# Designing an antibody Fv against a MoaD/ThiS family protein

The target, a MoaD/ThiS family protein from Thermofilum: MRLLEVTVKYISLFRDITARREEVVELPEGARLQDLVNLLSERYSGLKEYLERGDFVALVNGKVAELEEELLGNSEVVLMPPISGG

The starting antibody, heavy and light variable domains: VH: EVQLVESGGGLVQPGGSLRLSCAASGFKLVTHVMHWVRQAPGKGLEWVAATFVLLNLETYADSVKGRFTISADTSKNTAYLQMNSLRAEDTAVYYCARRSDDGPYGFGYWGQGTLVTVSS VL: DIQMTQSPSSLSASVGDRVTITCRASQSNTKSIAWYQQKPGKAPKLLIYSTSKLASGVPSRFSGSRSGTDFTLTISSLQPEDFATYYCQQSSDSTTFGQGTKVEIK

Predicted structure:
Amino acid sequence: MRLLEVTVKYISLFRDITARREEVVELPEGARLQDLVNLLSERYSGLKEYLERGDFVALVNGKVAELEEELLGNSEVVLMPPISGG
Amino acid sequence: EVQLVESGGGLVQPGGSLRLSCAASGFKLVTHVMHWVRQAPGKGLEWVAATFVLLNLETYADSVKGRFTISADTSKNTAYLQMNSLRAEDTAVYYCARRSDDGPYGFGYWGQGTLVTVSS
Amino acid sequence: DIQMTQSPSSLSASVGDRVTITCRASQSNTKSIAWYQQKPGKAPKLLIYSTSKLASGVPSRFSGSRSGTDFTLTISSLQPEDFATYYCQQSSDSTTFGQGTKVEIK
């Protein structure tokens, strides 16, 4: 089994909840965005309700991504709440 | 304040078994890949095994496949390495390790190691 | 698996010397590596990740570079606390370490 790494960046409320601007997450080759979301829900209890309800937007390498998207090594994943501005 | 503490090393005869523990603190073990790396006395480092508990995946070096089993108890935040059919060449200090948060391609966190001696 | 061949196996140097350690990867598809320092009786300590990036708290006298399949760790001016064994490590297809380089006081 090969492992890959992705960089996760947290925006707005999610940065406050995780107390991080970013971190590197190790995943098995073939992992999908859903696998990352599940991992982060377990890692950060404050994120769990948002992520499980789908109350977030994910960008993979700058593009909005679906949960089924396969993540590649050195991908950048940006997570943010769906509401932006007033 | 990530910390890893190994335990369970000792003297065992060839063909014997031992279970090593890696107690983690400062992070949730279930959401990280946990690695075991060993170092024979006076020798270099050898990667042994890894577990990805959340995804129920395990991987092993060829030298230990079929003899070692890696597992975890998430309620205790502890990883285990069950070593069976031990051989003299398994004599080593065993470390558990975790990737650095700062960037790719490096283990930033290591335990202090636990010595396993396989000898008649 | 990608093998990492480290050279030299050992070297003797004085405080203030420039020290260079090389790891050669067996395959050109090696993406990046890490370097570790280990003192007797202690766990390895990460010095360099991603070939050339300093880990947190590591002095700037340490640097890493690459030329083809040759990866290099350089200590620009050796200090007393730098006498140790150094290992390289790749994770491009699995995890393998170089055999180590012992840096001793002359």
């Amino acid at each position: 089994m090969r492992l890959l790494e992705v960089t996760v960046k947290y925006i707005s409320l999610f940065r406050d909840i995780t107390a991080r601007r970013e971190e590197v997450v190790e995943l098995p080759e073939g992992a999908r965005l859903q696998d990352l979301v599940n991992l982060l829900s377990e890692r950060y209890s404050g994120l769990k309700e948002y992520l499980e309800r789908g109350d977030f937007v994910a960008l993979v390498n700058g593009k909005v991504a679906e949960l089924e998207e396969e993540l590649l090594g050195n991908s950048e994943v940006v997570l943010m709440p769906p509401i932006s501005g007033g | 304040e990530v910390q890893l503490v190994e335990s369970g090393g000792g003297l065992v005869q060839p063909g014997g078994s031992l279970r090593l523990s890696c107690a983690a603190s400062g992070f949730k073990l279930v959401t990280h890949v946990m690695h075991w790396v060993r170092q024979a006395p006076g020798k270099g480092l050898e990667w042994v095994a890894a577990t990805f508990v959340l995804l129920n995946l395990e991987t092993y070096a060829d030298s230990v496949k079929g003899r070692f089993t890696i597992s975890a108890d998430t309620s205790k935040n502890t990883a285990y390495l069950q070593m069976n059919s031990l051989r003299a060449e398994d004599t080593a200090v065993y470390y558990c390790a975790r990737r650095s948060d700062d960037g790719p391609y490096g283990f930033g966190y290591w335990g202090q190691g636990t010595l396993v001696t396989v000898s008649s | 698996d990608i093998q990492m061949t480290q050279s030299p196996s050992s070297l003797s140097a004085s405080v203030g010397d420039r020290v260079t350690i090389t790891c050669r990867a067996s395959q050109s598809n090696t993406k990046s590596i890490a370097w570790y320092q280990q003192k007797p009786g202690k766990a390895p300590k990460l010095l360099i990740y991603s070939t050339s990036k300093l880990a947190s708290g590591v002095p700037s006298r340490f640097s890493g570079s690459r030329s083809g399949t040759d990866f290099t760790l350089t200590i620009s001016s050796l200090q007393p606390e730098d006498f140790a064994t150094y290992y390289c490590q790749q994770s491009s297809d699995s995890t393998t370490f170089g055999q180590g380089t012992k840096v001793e006081i002359k």

The site spans target strands carrying E5, V24, E26, L27 and P28, a helical face carrying D35, L39, E42 and R43, and nearby loops. Numbering runs sequentially along each chain rather than by an antibody scheme. All structures and outcomes here are computed, and none is measured. Each variant is built on and compared with the template, the best design so far.

## Heavy K28R and P104R

We change heavy K to R at position 28 and P to R at 104. K28, in CDR-H1, hydrogen-bonds to the backbone of target E42; P104, in CDR-H3, rests against target E5. Scoring the pair suggests essentially unchanged binding, so the template stays. R28 adds a salt bridge to E42, and R104 hydrogen-bonds to target E5, T7 and N74. Exposed polar contacts may barely repay the cost of displacing water.

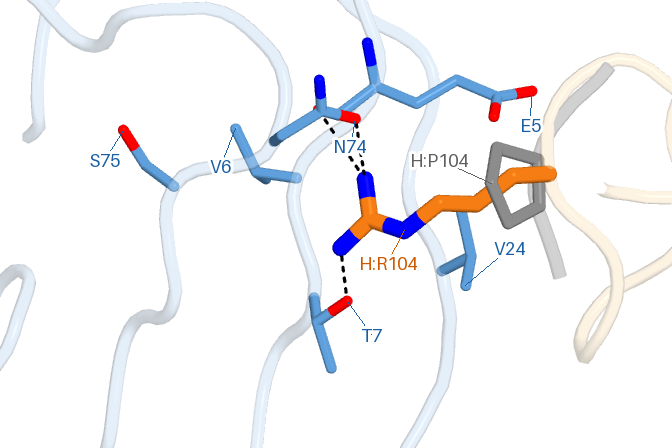
Heavy P104R near target E5, T7, V24 and N74, with the old side chain gray, the new one orange and the target blue. Dashes in these pictures mark polar contacts in a single prediction; the discussion ignores those that don't recur across predictions.

## Heavy T31Q, H35M and L54F

The heavy mutations are T to Q at position 31, H to M at 35 and L to F at 54. T31 sits against the target helix and hydrogen-bonds to R43, H35 hydrogen-bonds to target E26, and L54 touches target L39. Introduce these and you get a predicted decline in binding, so they are dropped. The model cannot place the variant reliably. Crowding at the helix or losing the E26 bond could be responsible.

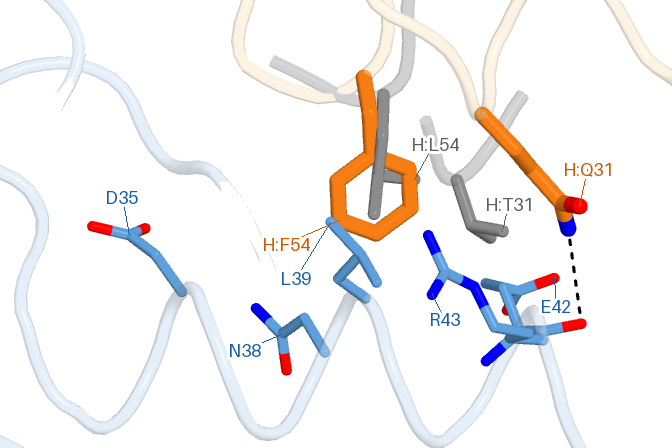
Heavy T31Q and L54F beside target L39, E42 and R43.

## Heavy L57A

Heavy L to A at position 57 shortens a CDR-H2 residue touching target M1 and P28. Following this mutation, the target is expected to be bound better, and the variant becomes the template. Alanine keeps both contacts, while heavy T59 gains a hydrogen bond to the M1 backbone and light D93 a salt bridge to target R2. Less bulk probably lets the target's N-terminus settle closer.

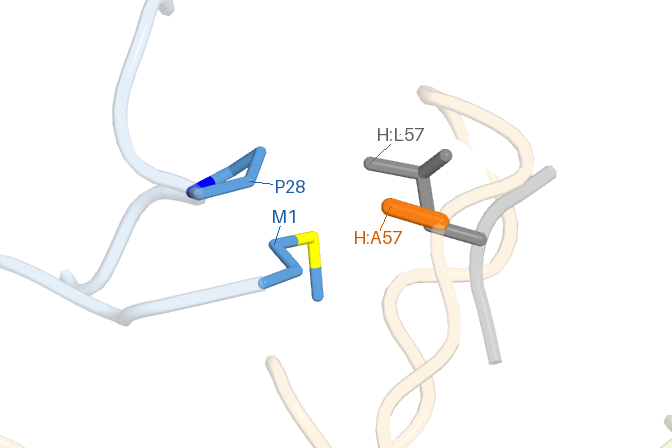
Heavy L57A with target M1 and P28.

## Heavy R99S and G103S

Next come heavy R to S at position 99 and G to S at 103. R99 starts out salt-bridged to target E5 and E26, whereas G103 only grazes target V24. Modelled with the target, this variant is seemingly a much weaker binder and is discarded. No dependable complex emerges. Serine at 99 likely leaves the glutamates without a partner, though losing glycine's flexibility may also matter.

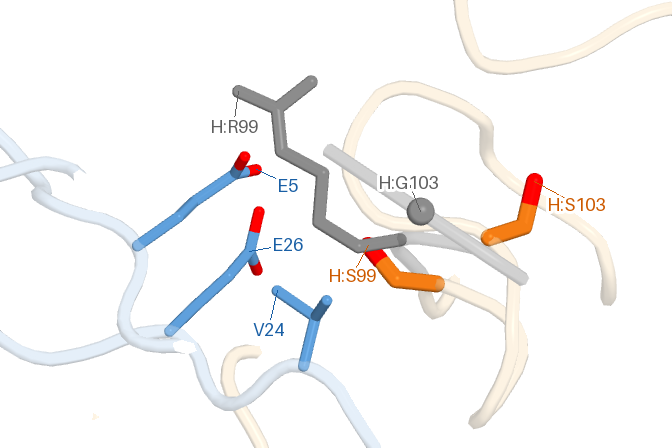
Heavy R99S and G103S near target E5, V24 and E26.

## Heavy F52D and Y105R

We change heavy F to D at position 52 and Y to R at 105. F52 lies against target L27, P28 and L39; Y105 hydrogen-bonds to target E5 and N74. Scoring suggests poorer binding, and the template stays. The binding mode is uncertain, but a carboxylate plausibly suits neither this nonpolar patch nor the neighbouring E26.

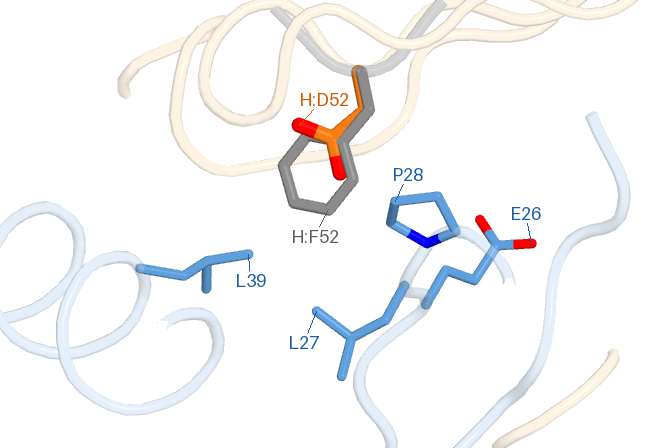
Heavy F52D among target E26, L27, P28 and L39.

## Heavy H35F and T59V

Heavy H to F at position 35 accompanies T to V at 59. The old residues hydrogen-bond to target E26 and the M1 backbone, respectively. Introduce both and the prediction is a steep decline in binding, so neither is kept. There is no trustworthy structure to inspect, but neither new side chain can hydrogen-bond, which may strand polar target groups.

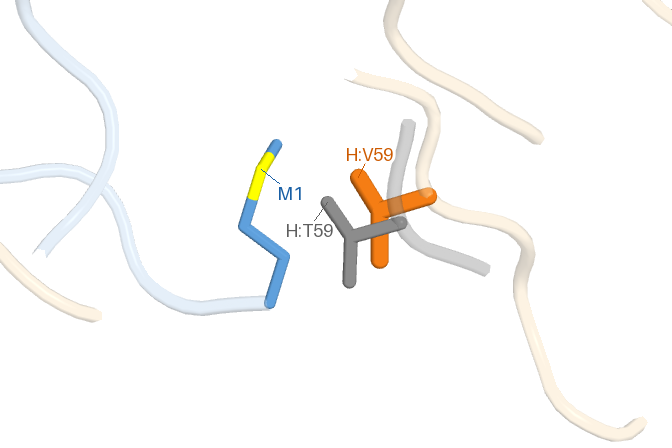
Heavy T59V beside target M1.

## Heavy H32Y and V33A

In CDR-H1 we change heavy H to Y at position 32 and V to A at 33. In the template, H32 touches and hydrogen-bonds to target R43, and V33 contacts target L3 and E26. Following these mutations, predicted binding is better, and both carry forward. Y32 lies against R43 without the hydrogen bond, and A33 keeps only E26. Heavy F52 shifts from target L39 toward L3 and E26, perhaps using the room alanine frees.

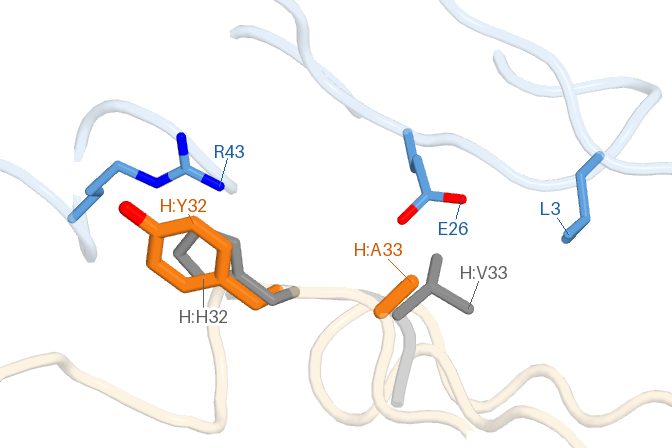
Heavy V33A and H32Y with target L3, E26 and R43.

## Heavy L55R

Heavy L to R at position 55 replaces a CDR-H2 residue resting on target P28 and D35. The modelled variant is seemingly a far weaker binder and is set aside. R55 does form a salt bridge with D35, but heavy F52 loses target L3 and heavy L54 loses target E42. This spot probably prefers nonpolar cover, even with an acid nearby.

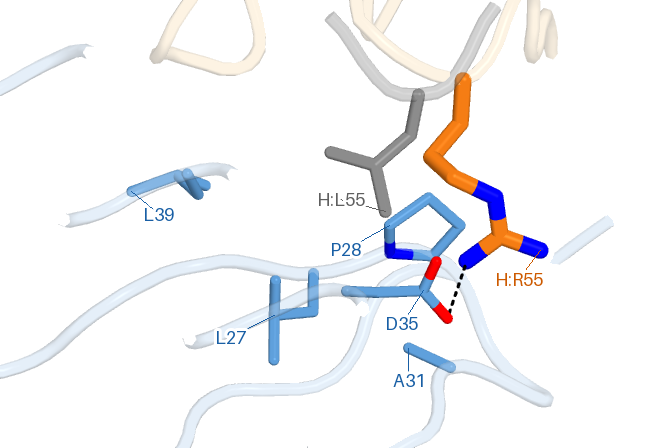
Heavy L55R near target L27, P28, D35 and L39.

## Heavy R99Y and Y105F, light D93L

We change heavy R to Y at position 99, heavy Y to F at 105 and light D to L at 93. R99 now simply touches target E26, Y105 hydrogen-bonds to target E5 and N74, and D93 contacts target R2. Scoring suggests poorer binding, so the template stands. Y99 still meets E26, F105 touches E5 without either hydrogen bond, and L93 hardly reaches R2. Each removes a polar partner, so the cost may be shared.

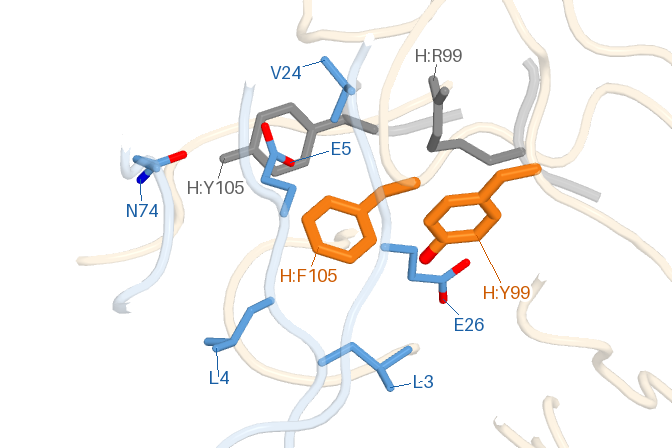
Heavy R99Y and Y105F near target E5, E26 and N74.

## Heavy Y32I and P104Y, light K31N

The mutations are heavy Y to I at position 32, heavy P to Y at 104 and light K to N at 31. Y32 contacts target R43, P104 contacts target V24, and K31 brushes target N74. Introduce them and you get a large predicted decline; none is retained. Y104 gains a hydrogen bond to target E22 and N31 stays peripheral, but I32 scarcely meets R43. Heavy T31 and Y105 each lose a hydrogen bond, suggesting that both loops are disturbed.

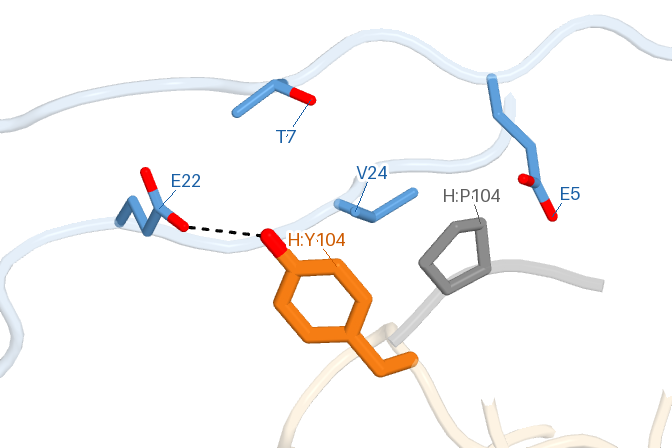
Heavy P104Y beside target E22 and V24.

## Heavy F52Y

Heavy F to Y at position 52 adds a hydroxyl to a ring touching target L3, E26, L27 and P28. Following this mutation, the target is expected to be bound far worse, so phenylalanine stays. Y52 loses L3 and gains no hydrogen bond. The pocket probably has neither room nor a partner for the hydroxyl.

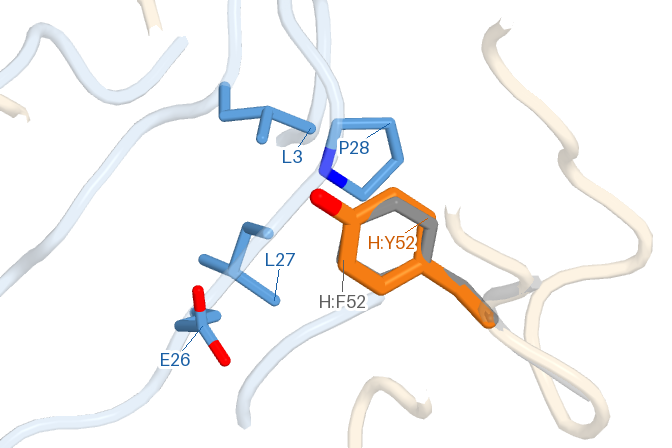
Heavy F52Y among target L3, E26, L27 and P28.

## Heavy F52R and L54I

Heavy F to R at position 52, in that same pocket, comes with L to I at 54, where leucine touches target L39 and E42. In the model this is seemingly a much weaker binder, and it is dropped. Its placement is unreliable. Burying a charge at 52 is a likely cause, although isoleucine's branching could contribute.

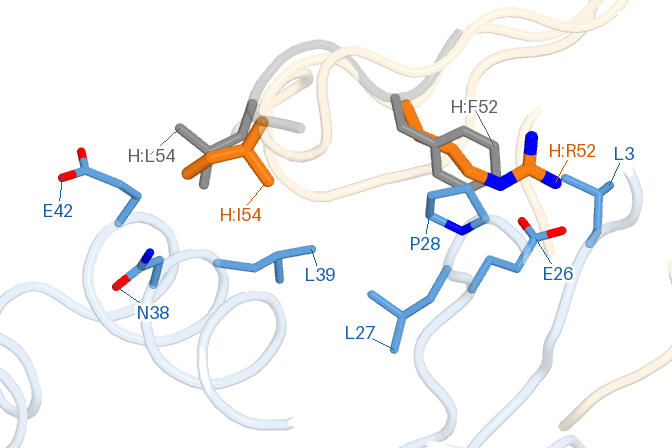
Heavy F52R and L54I, overlaid on the template's pose, near target L3, L27, L39 and E42.

## Heavy R99K and D101S

In CDR-H3 we change heavy R to K at position 99 and D to S at 101. R99 touches target E26, while D101 has only slight contact with target R20. Scoring suggests better binding, making this the template. K99 forms salt bridges with target E5 and E26. S101 hydrogen-bonds to R20 and pairs backbone to backbone with target V24. Lysine may fit the glutamates better, and serine may ease repulsion from this acidic strand; their shares cannot be separated.

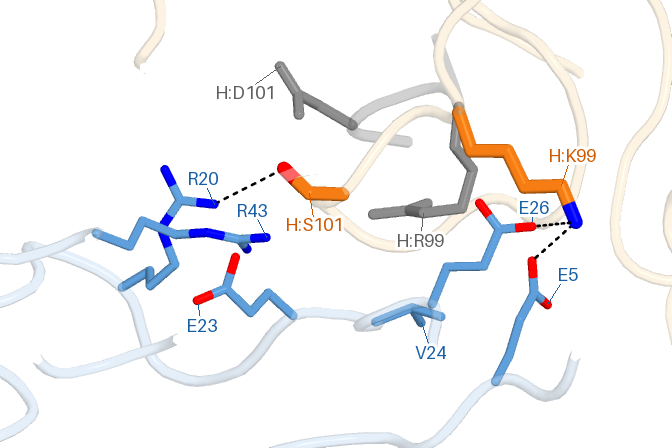
Heavy R99K and D101S with target E5, R20, V24 and E26.

## Heavy F52L and L55F, light S32E

We change heavy F to L at position 52, heavy L to F at 55 and light S to E at 32. F52 occupies the pocket by target L3 and L27, L55 touches target P28 and D35, and S32 makes no lasting contact. Introduce these and you get a predicted improvement, so all carry forward. L52 keeps L3 and L27, while F55 spreads across target L27, P28, D35 and L39. Moving the ring plausibly improves nonpolar fit. Light E32 stays off the target, so contacts suggest no role for it.

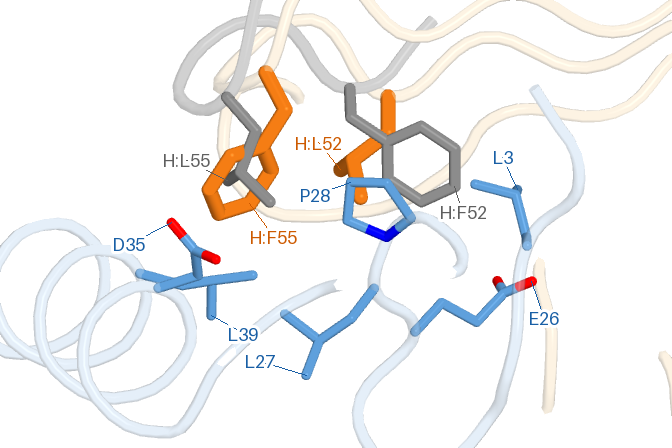
Heavy L55F and F52L against target L3, L27, P28, D35 and L39.

## Heavy V30R

Heavy V to R at position 30 replaces a CDR-H1 residue that just skims target E42. Following this mutation, the target is expected to be bound about as well as before, and the template stays. R30 forms a salt bridge with E42, but heavy K28 loses its bond to that residue's backbone, apparently an even trade.

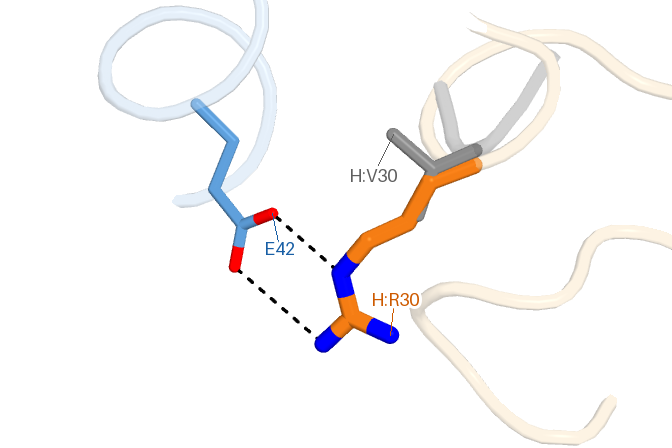
Heavy V30R beside target E42.

## Light N29V and S94Y

We change light N to V at position 29 and S to Y at 94. N29 has no persistent target contact, and S94 grazes target R2. The modelled variant is seemingly no different as a binder and is not adopted. V29 remains clear of the target, Y94 lies against R2, and light D93 gains a salt bridge to R2. These peripheral contacts appear to add little.

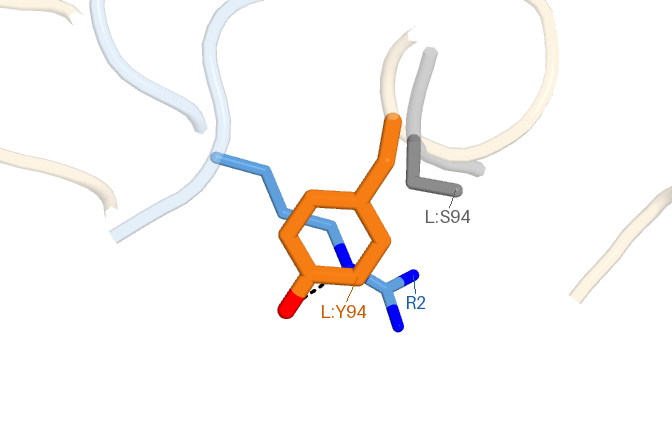
Light S94Y beside target R2.

## What the target wants

The best design carries heavy H32Y, V33A, F52L, L55F, L57A, R99K and D101S, plus light S32E. It is predicted to bind far better than the start, with a confidently modelled interface.

Its sequence: VH: EVQLVESGGGLVQPGGSLRLSCAASGFKLVTYAMHWVRQAPGKGLEWVAATLVLFNAETYADSVKGRFTISADTSKNTAYLQMNSLRAEDTAVYYCARKSSDGPYGFGYWGQGTLVTVSS VL: DIQMTQSPSSLSASVGDRVTITCRASQSNTKEIAWYQQKPGKAPKLLIYSTSKLASGVPSRFSGSRSGTDFTLTISSLQPEDFATYYCQQSSDSTTFGQGTKVEIK

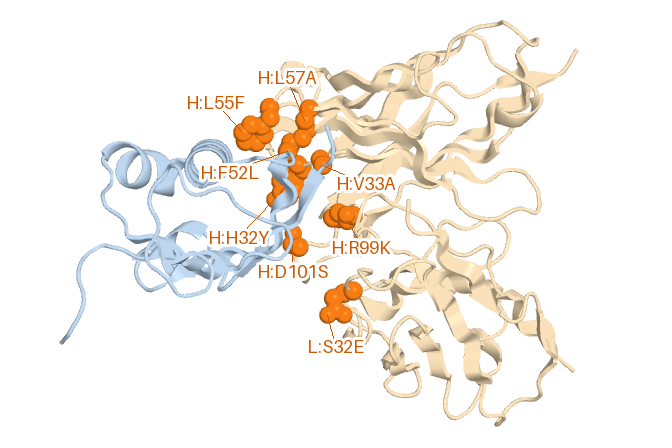
The final complex, with the target pale blue, the antibody pale orange and side chains differing from the start as orange spheres.

The heavy chain carries the interface. The predictions favor nonpolar side chains over target L3, L27, P28 and L39: leucine at heavy 52 and 54, phenylalanine at 55 and a small alanine at 57. At target E5 and E26 they favor lysine at heavy 99, with H35 hydrogen-bonding to E26 and alanine at 33. Heavy S101 and Y105 supply backbone hydrogen bonds to the strands, while heavy T31 and Y32 hold target R43. Several of these preferences rest on combined mutations.

The predictions argue against polar or charged groups at heavy 52, arginine at 55, and removing the polar partners of E5 and E26. Extra salt bridges at the rim, to target E42 or R2, bring no clear predicted gain.